# Editing a nanobody against a YbaB/EbfC family protein

The surface this nanobody covers is a patch of strands and an adjoining helix, where small and nonpolar side chains mix with lysines and glutamates. It belongs to a YbaB/EbfC family nucleoid-associated protein from a Saprospiraceae bacterium. All structures here are modelled, so every effect on binding is a prediction rather than a measurement.

Target sequence: MFGNFEEQQKEMEKKLKAITVHKASSENEINITMNASLEVENISIDLSKLDLTSSDQLEDLILVTMNEAIQQAQLAQAAESQKMLANMMPGGLGDLGKLFGQ

Starting nanobody: QVQLVESGGGLVQAGGSLRLSCAASGRTSSIYDMGWFRQAPGKEREIVGAISRSGRSTYYADSVRGRVTISRDYAQNTVYLQMNSLKPEDTAVYYCAAVLPREVYTKGDPDNYDYWGQGTQVTVSS

The two are predicted to dock like this:
Amino acid sequence: MFGNFEEQQKEMEKKLKAITVHKASSENEINITMNASLEVENISIDLSKLDLTSSDQLEDLILVTMNEAIQQAQLAQAAESQKMLANMMPGGLGDLGKLFGQ
Amino acid sequence: QVQLVESGGGLVQAGGSLRLSCAASGRTSSIYDMGWFRQAPGKEREIVGAISRSGRSTYYADSVRGRVTISRDYAQNTVYLQMNSLKPEDTAVYYCAAVLPREVYTKGDPDNYDYWGQGTQVTVSS
């Protein structure tokens, strides 16, 4: 039973890494992708859309866009976790019967 | 529009190695992730792996984990699939695919990929 939990946790991690979320700043100055395991997969910056005389604009865009990406990734993680839990017990007692040798 | 062209397929002995290439042309700056898929006769197309735009993040299917490496040459707009320790069950047509930006997608779902190459045949003999 506890060994099965470890296998299920590994299966969930694989599914979460397969889901990608993408967030962009309002003028597409920066683009960020993350997976539902909360890892950043890509950051893309369009320097032609930035005022490079100071770093303040870029830093603000990164802050906002990164926090939005994290929030979206957490939502995707929660949604996938809920889906996997529902799939584990679709029939209730019927599934338990198969587990106990039905 | 984006065009993807695979190359490097062929006949190889079991245990051997092969390197596939996918050259992208057209509006390649709009591409985010790229993936390699394969389809054996009578089977559905399945993910082999995917690579982020920067090339720093990779994803691999369990069936090939430890035997393949995806890499990206951004300067040449080319993605590579290095396959080692090839087995007869790796025989398939291999496809390169690309994803345009979207809010959420699943790497292993072919319906989430916007552009596809024509494929290159890999045949592994025993």

Residues are numbered sequentially along each chain, not by an antibody scheme. The nanobody's CDR3 loop pairs its backbone with the target's A18, T20 and H22, while CDR2 lies near the target's E41 and N42. Each step edits the reference, the best design so far, beginning with the starting nanobody.

## CDR2 and CDR3 along the target's strands

Step 1 combines D33I and T106I. The nanobody's D33 sits near the like-charged target residue E41, and T106 rests against the target's A18. Versus the reference, the pair is predicted to bind worse and is set aside. I33 finds no lasting contact, and I106 only grazes A18 and I19. Lost packing may outweigh any relief from charge repulsion.

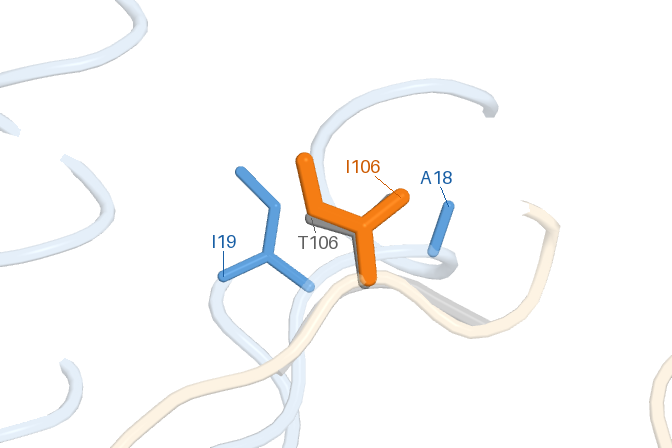
T106I beside target residues A18 and I19, with the old side chain gray, the new one orange and the target's residues blue. These views use one predicted model apiece and draw its polar contacts as dashes; the text follows the consensus of the predictions, so the two can differ.

Step 2 makes S57Y in CDR2 and E103L in CDR3. S57 touches the target's E41, while E103 forms a salt bridge with its K23 and a backbone hydrogen bond with its H22. Under this variant, the modelled interaction is favoured, and it becomes the reference. Y57 stays against E41 and adds hydrogen bonds to the target's N35 and E39. L103 keeps the backbone bond but trades the salt bridge for packing against the target's Q72. Exposed salt bridges often contribute little, so covering more surface may be the better bargain, though either edit could be responsible.

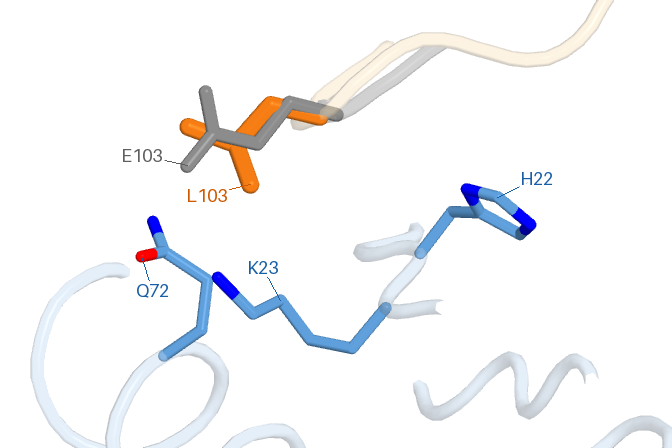
E103L with target residues H22, K23 and Q72.

Step 3 tries Y57N and Y59E. Y57 touches the target's N35, E39 and E41, and Y59 lies against its K17 and A18. The variant's predicted affinity falls sharply, so both tyrosines stay. No reliable binding arrangement emerges. Replacing broad rings with smaller polar groups plausibly removes packing that holds CDR2 in place.

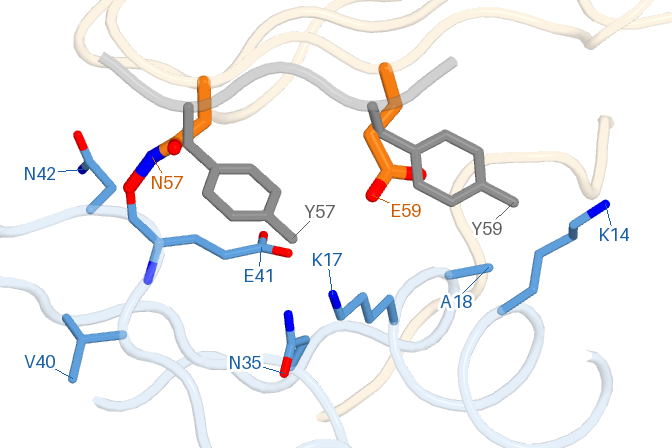
Y57N and Y59E with target residues including K17, A18, N35 and E41.

Step 4 pairs R102P with V104I in CDR3. R102 only brushes the target's H22, and V104 sits against its V21. Compared with the reference, this design is expected to bind far worse and is dropped. It cannot be placed confidently on the target, so contacts offer no explanation, and neither edit can be blamed alone.

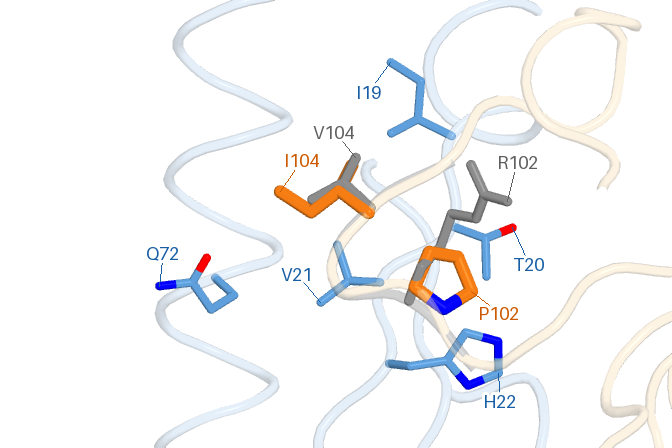
V104I and R102P with target residues I19 through H22 and Q72.

Step 5 introduces S52K and Y57Q. S52 lies at the fringe of the target's E41 and N42, while Y57 spans its N35, E39 and E41. The computed interaction is strongly disfavoured, and the reference stands. The position of the nanobody is again uncertain. Losing the ring may matter, or a long lysine may not fit where serine does, despite the nearby negative charge.

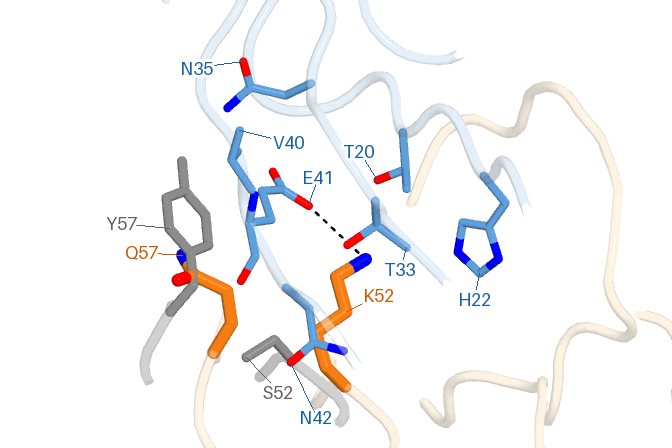
Y57Q and S52K with target residues including N35, E41 and N42.

Step 6 applies Y57S, L103E and V104Y, undoing step 2 and enlarging the residue that touches the target's V21. Y57 currently reaches the target's N35, E39 and E41, and L103 its H22 and Q72. Predicted affinity decreases greatly, and nothing is kept. S57 retains only E41, while E103 holds the H22 backbone without regaining the K23 salt bridge. Y104 leans on the target's I19, and the nanobody's R53 gains a hydrogen bond to the target's S44. These additions apparently fail to offset the losses.

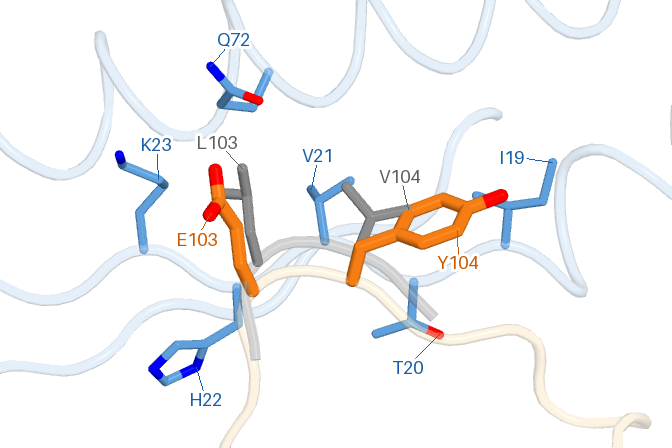
L103E and V104Y with target residues I19 through K23 and Q72.

## Around the target's A18, I19 and H22

Step 7 makes R53Y and T106S. R53 has only passing contact with the target's N42 and S44, and T106 rests on its A18. Versus the reference, the pair is predicted to bind worse and is discarded. Y53 is as loosely engaged as the arginine, and S106 merely skims A18 and I19. Serine lacks threonine's methyl group, which may explain the thinner packing.

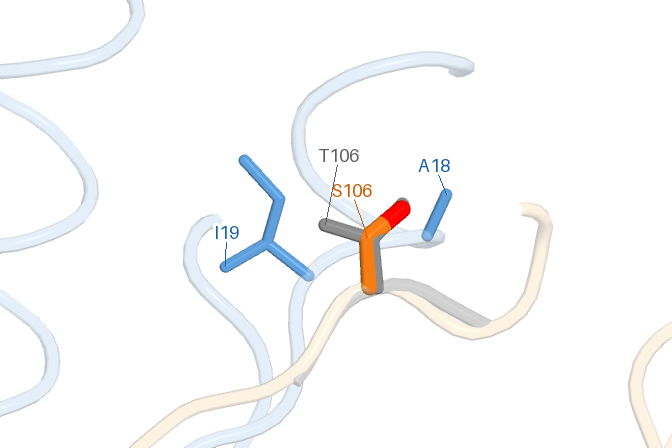
T106S beside target residues A18 and I19.

Step 8 combines Y32N in CDR1 with T106N. Y32 lies against the target's H22 and N31 and hydrogen-bonds to both, while T106 touches its A18. The modelled interaction is favoured, making this the new reference. N32 has only faint contact with the target's H22 and T33, but the nanobody's P101 now settles against H22, and N106 shifts onto the target's I19. Removing the bulky ring may let CDR3 seat more closely, although the two effects cannot be separated.

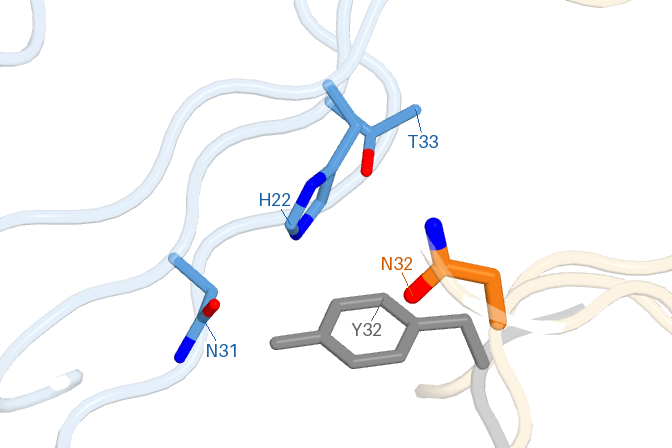
Y32N with target residues H22, N31 and T33.

Step 9 tries N106Y and G108E. N106 contacts the target's I19, and G108 scarcely reaches its A18. Predicted affinity is roughly maintained, so the reference is unchanged. Y106 also lies on I19, and E108 makes contact with A18. This edge seems to have room for larger side chains without clearly rewarding them.

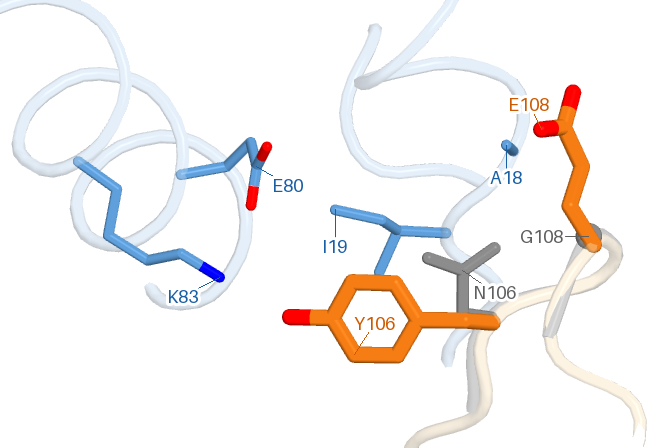
N106Y and G108E with target residues A18, I19, E80 and K83.

Step 10 restores starting residues through Y57S, L103E and N106T. Y57 touches the target's N35, E39 and E41, L103 its H22 and Q72, and N106 its I19. Against the reference, this variant is expected to bind worse and is not adopted. S57 keeps only E41, T106 returns to A18, and E103 recovers the salt bridge with the target's K23. That charge pair appears insufficient to replace the contacts given up across these positions.

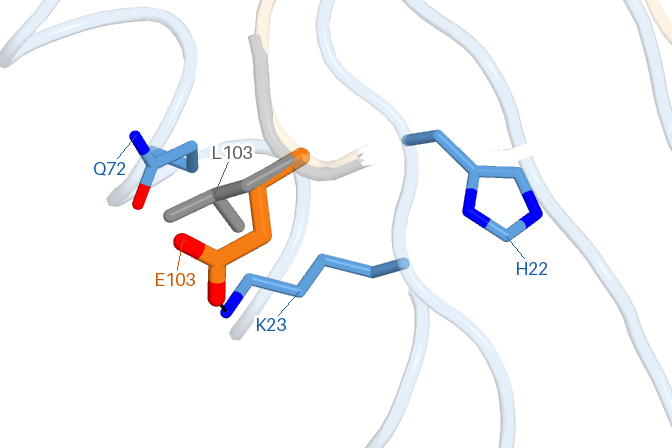
L103E with target residues H22, K23 and Q72.

Step 11 pairs N32E with R53P. N32 is marginally in touch with the target's H22 and T33, as R53 is with its N42 and S44. The computed interaction is essentially unaffected, and the reference stays. E32 now rests against T33, and P53 against N42. Both positions seem peripheral enough to accept these very different side chains.

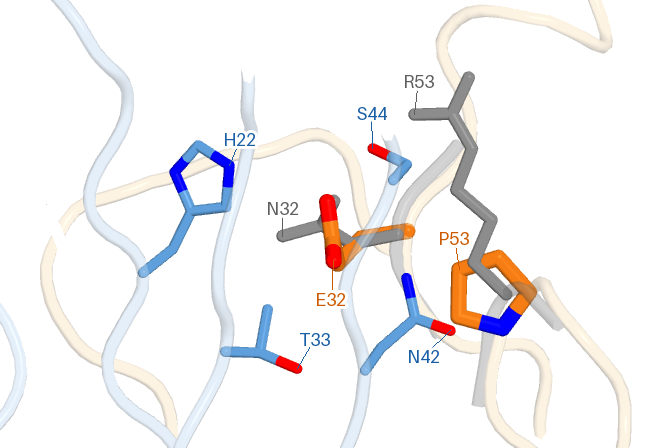
N32E and R53P with target residues H22, T33, N42 and S44.

## The CDR3 strand and its flanks

Step 12 makes Y59I, Y105Q and N106S. Y59 covers the target's K17 and A18, Y105 lies on its T20 and pairs with that backbone, and N106 touches its I19. Predicted affinity decreases, and the edits are dropped. Q105 preserves both kinds of T20 contact, but I59 reaches only A18, and S106 hardly engages A18 or I19. The nanobody's D33, S52 and R53 gain contacts, while its S54 and Y57 lose hydrogen bonds to the target's N42 and N35, respectively. Reduced packing at 59 and 106 may contribute to the decline.

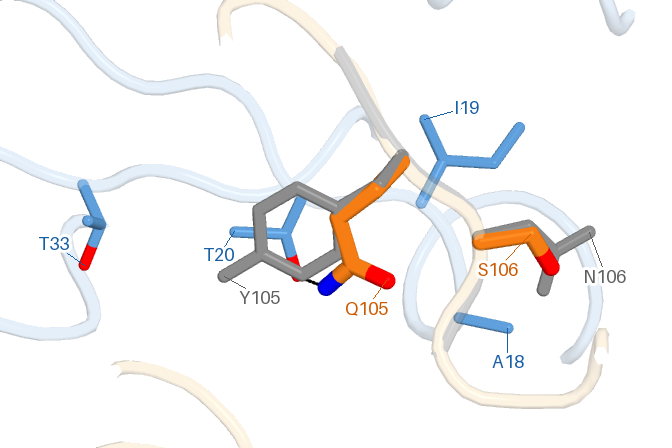
Y105Q and N106S with target residues A18, I19, T20 and T33.

Step 13 combines L103D, Y105V and N106Y. L103 and Y105 pair with the backbone of the target's H22 and T20, their side chains touching its Q72 and T20, while N106 meets its I19. Versus the reference, the variant is predicted to bind worse and is set aside. The backbone bonds survive and Y106 stays on I19, but D103 loses Q72 and V105 no longer packs against T20. CDR2 also rearranges its contacts. Since Y106 is tolerated in step 9, the shortened side chains are the likelier cause.

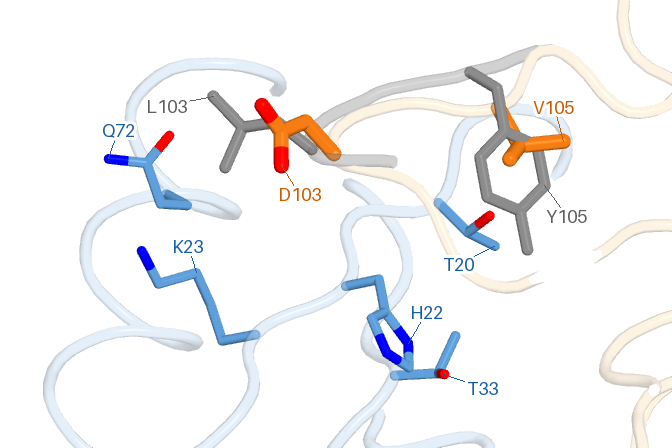
L103D and Y105V with target residues including T20, H22 and Q72.

Step 14 applies L100V, R102P and V104R. L100 has no persistent target contact, R102 brushes the target's H22, and V104 sits on its V21. Under this variant, the modelled interaction is favoured, and it becomes the reference. V100 and P102 remain largely uninvolved, while R104 stretches across the target's I19 and helical A76. In CDR2, Y57 exchanges its hydrogen bonds for packing against the target's E39, R53 meets its N42, and S54 swaps a bond to N42 for one to the E41 backbone.

Arginine's long hydrocarbon stem can cover nonpolar surface while its charge stays in water, which may explain the gain, though no edit is isolated. P102 also appears in step 4, so its effect seems to depend on the surrounding residues.

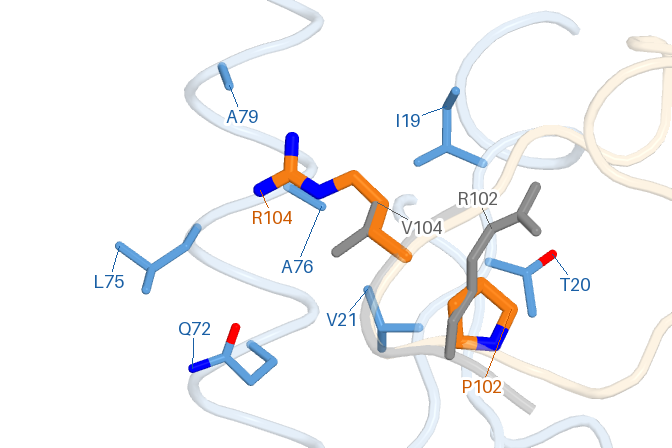
V104R and R102P with target residues including I19, V21 and A76.

Step 15 introduces N32D, P102L and K107R. N32 grazes the target's T33 and N42, and P102 its H22. K107 is deeply involved, hydrogen-bonding to the target's T20 and the backbones of K17 and A18, touching A18 and forming a salt bridge with E41. Predicted affinity drops steeply, and the reference is retained. No trustworthy complex is obtained. Arginine keeps the charge, but its broad, flat tip may not fit the lysine's network, and the other edits could also contribute.

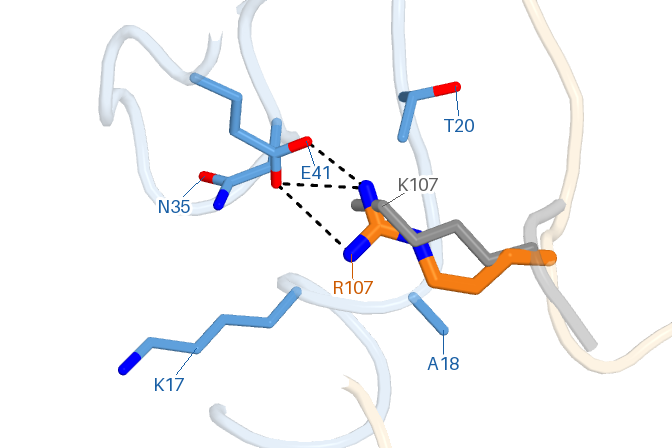
K107R with target residues K17, A18, T20, N35 and E41.

Step 16 tries N32V and Y59Q. N32 lightly touches the target's T33 and N42, and Y59 lies against its A18. Compared with the reference, the pair is expected to bind far worse and is dropped. The model gives no dependable placement. As in step 3, a flexible polar side chain may be a poor substitute for the ring at 59, though a cost from V32 cannot be excluded.

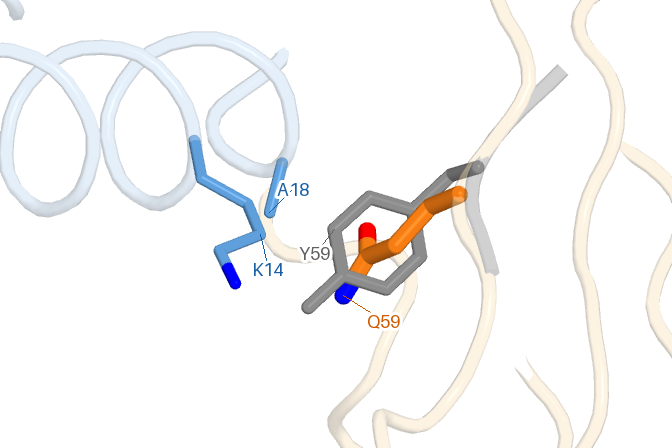
Y59Q with target residues K14 and A18, the variant laid onto the earlier design's pose.

## What this target wants from a binder

The best design overall comes from step 14 and carries Y32N, S57Y, L100V, R102P, E103L, V104R and T106N. It is predicted to bind far better than the starting nanobody, with a confidently modelled interface.

Final nanobody: QVQLVESGGGLVQAGGSLRLSCAASGRTSSINDMGWFRQAPGKEREIVGAISRSGRYTYYADSVRGRVTISRDYAQNTVYLQMNSLKPEDTAVYYCAAVVPPLRYNKGDPDNYDYWGQGTQVTVSS

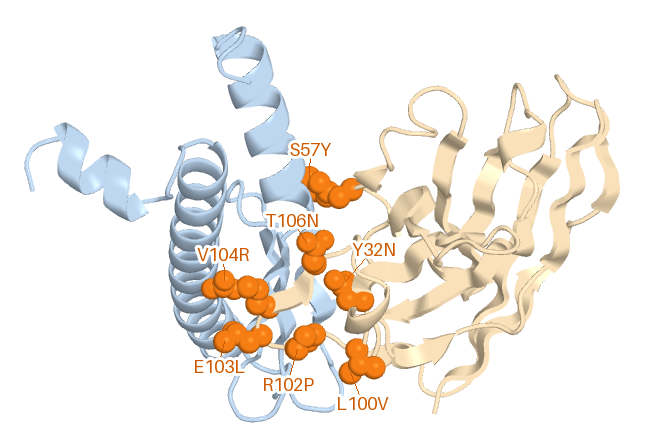
The whole final complex, with the target pale blue, the binder pale orange and side chains that differ from the start as orange spheres.

The predictions favour a CDR3 that pairs its backbone with the target's A18, T20 and H22 and covers the neighbouring surface. That means P101 against the target's H22, nonpolar L103 against Q72, long R104 across I19 and A76, Y105 over T20, and asparagine or tyrosine at 106 against I19. K107 ties this strand to the target's E41.

Beside CDR3, the predictions favour tyrosines at 57 and 59, covering the target's E39, E41 and A18. The best design also retains the nanobody's S54 hydrogen bond to the target's N42 and its D62 salt bridge with the target's K14. Positions 32 and 53 allow some variety.

Because edits come in groups, the cautions are inferences. The predictions argue against smaller polar replacements for either CDR2 tyrosine, acidic residues at 103, serine or isoleucine at 106, and exchanging K107, even for arginine.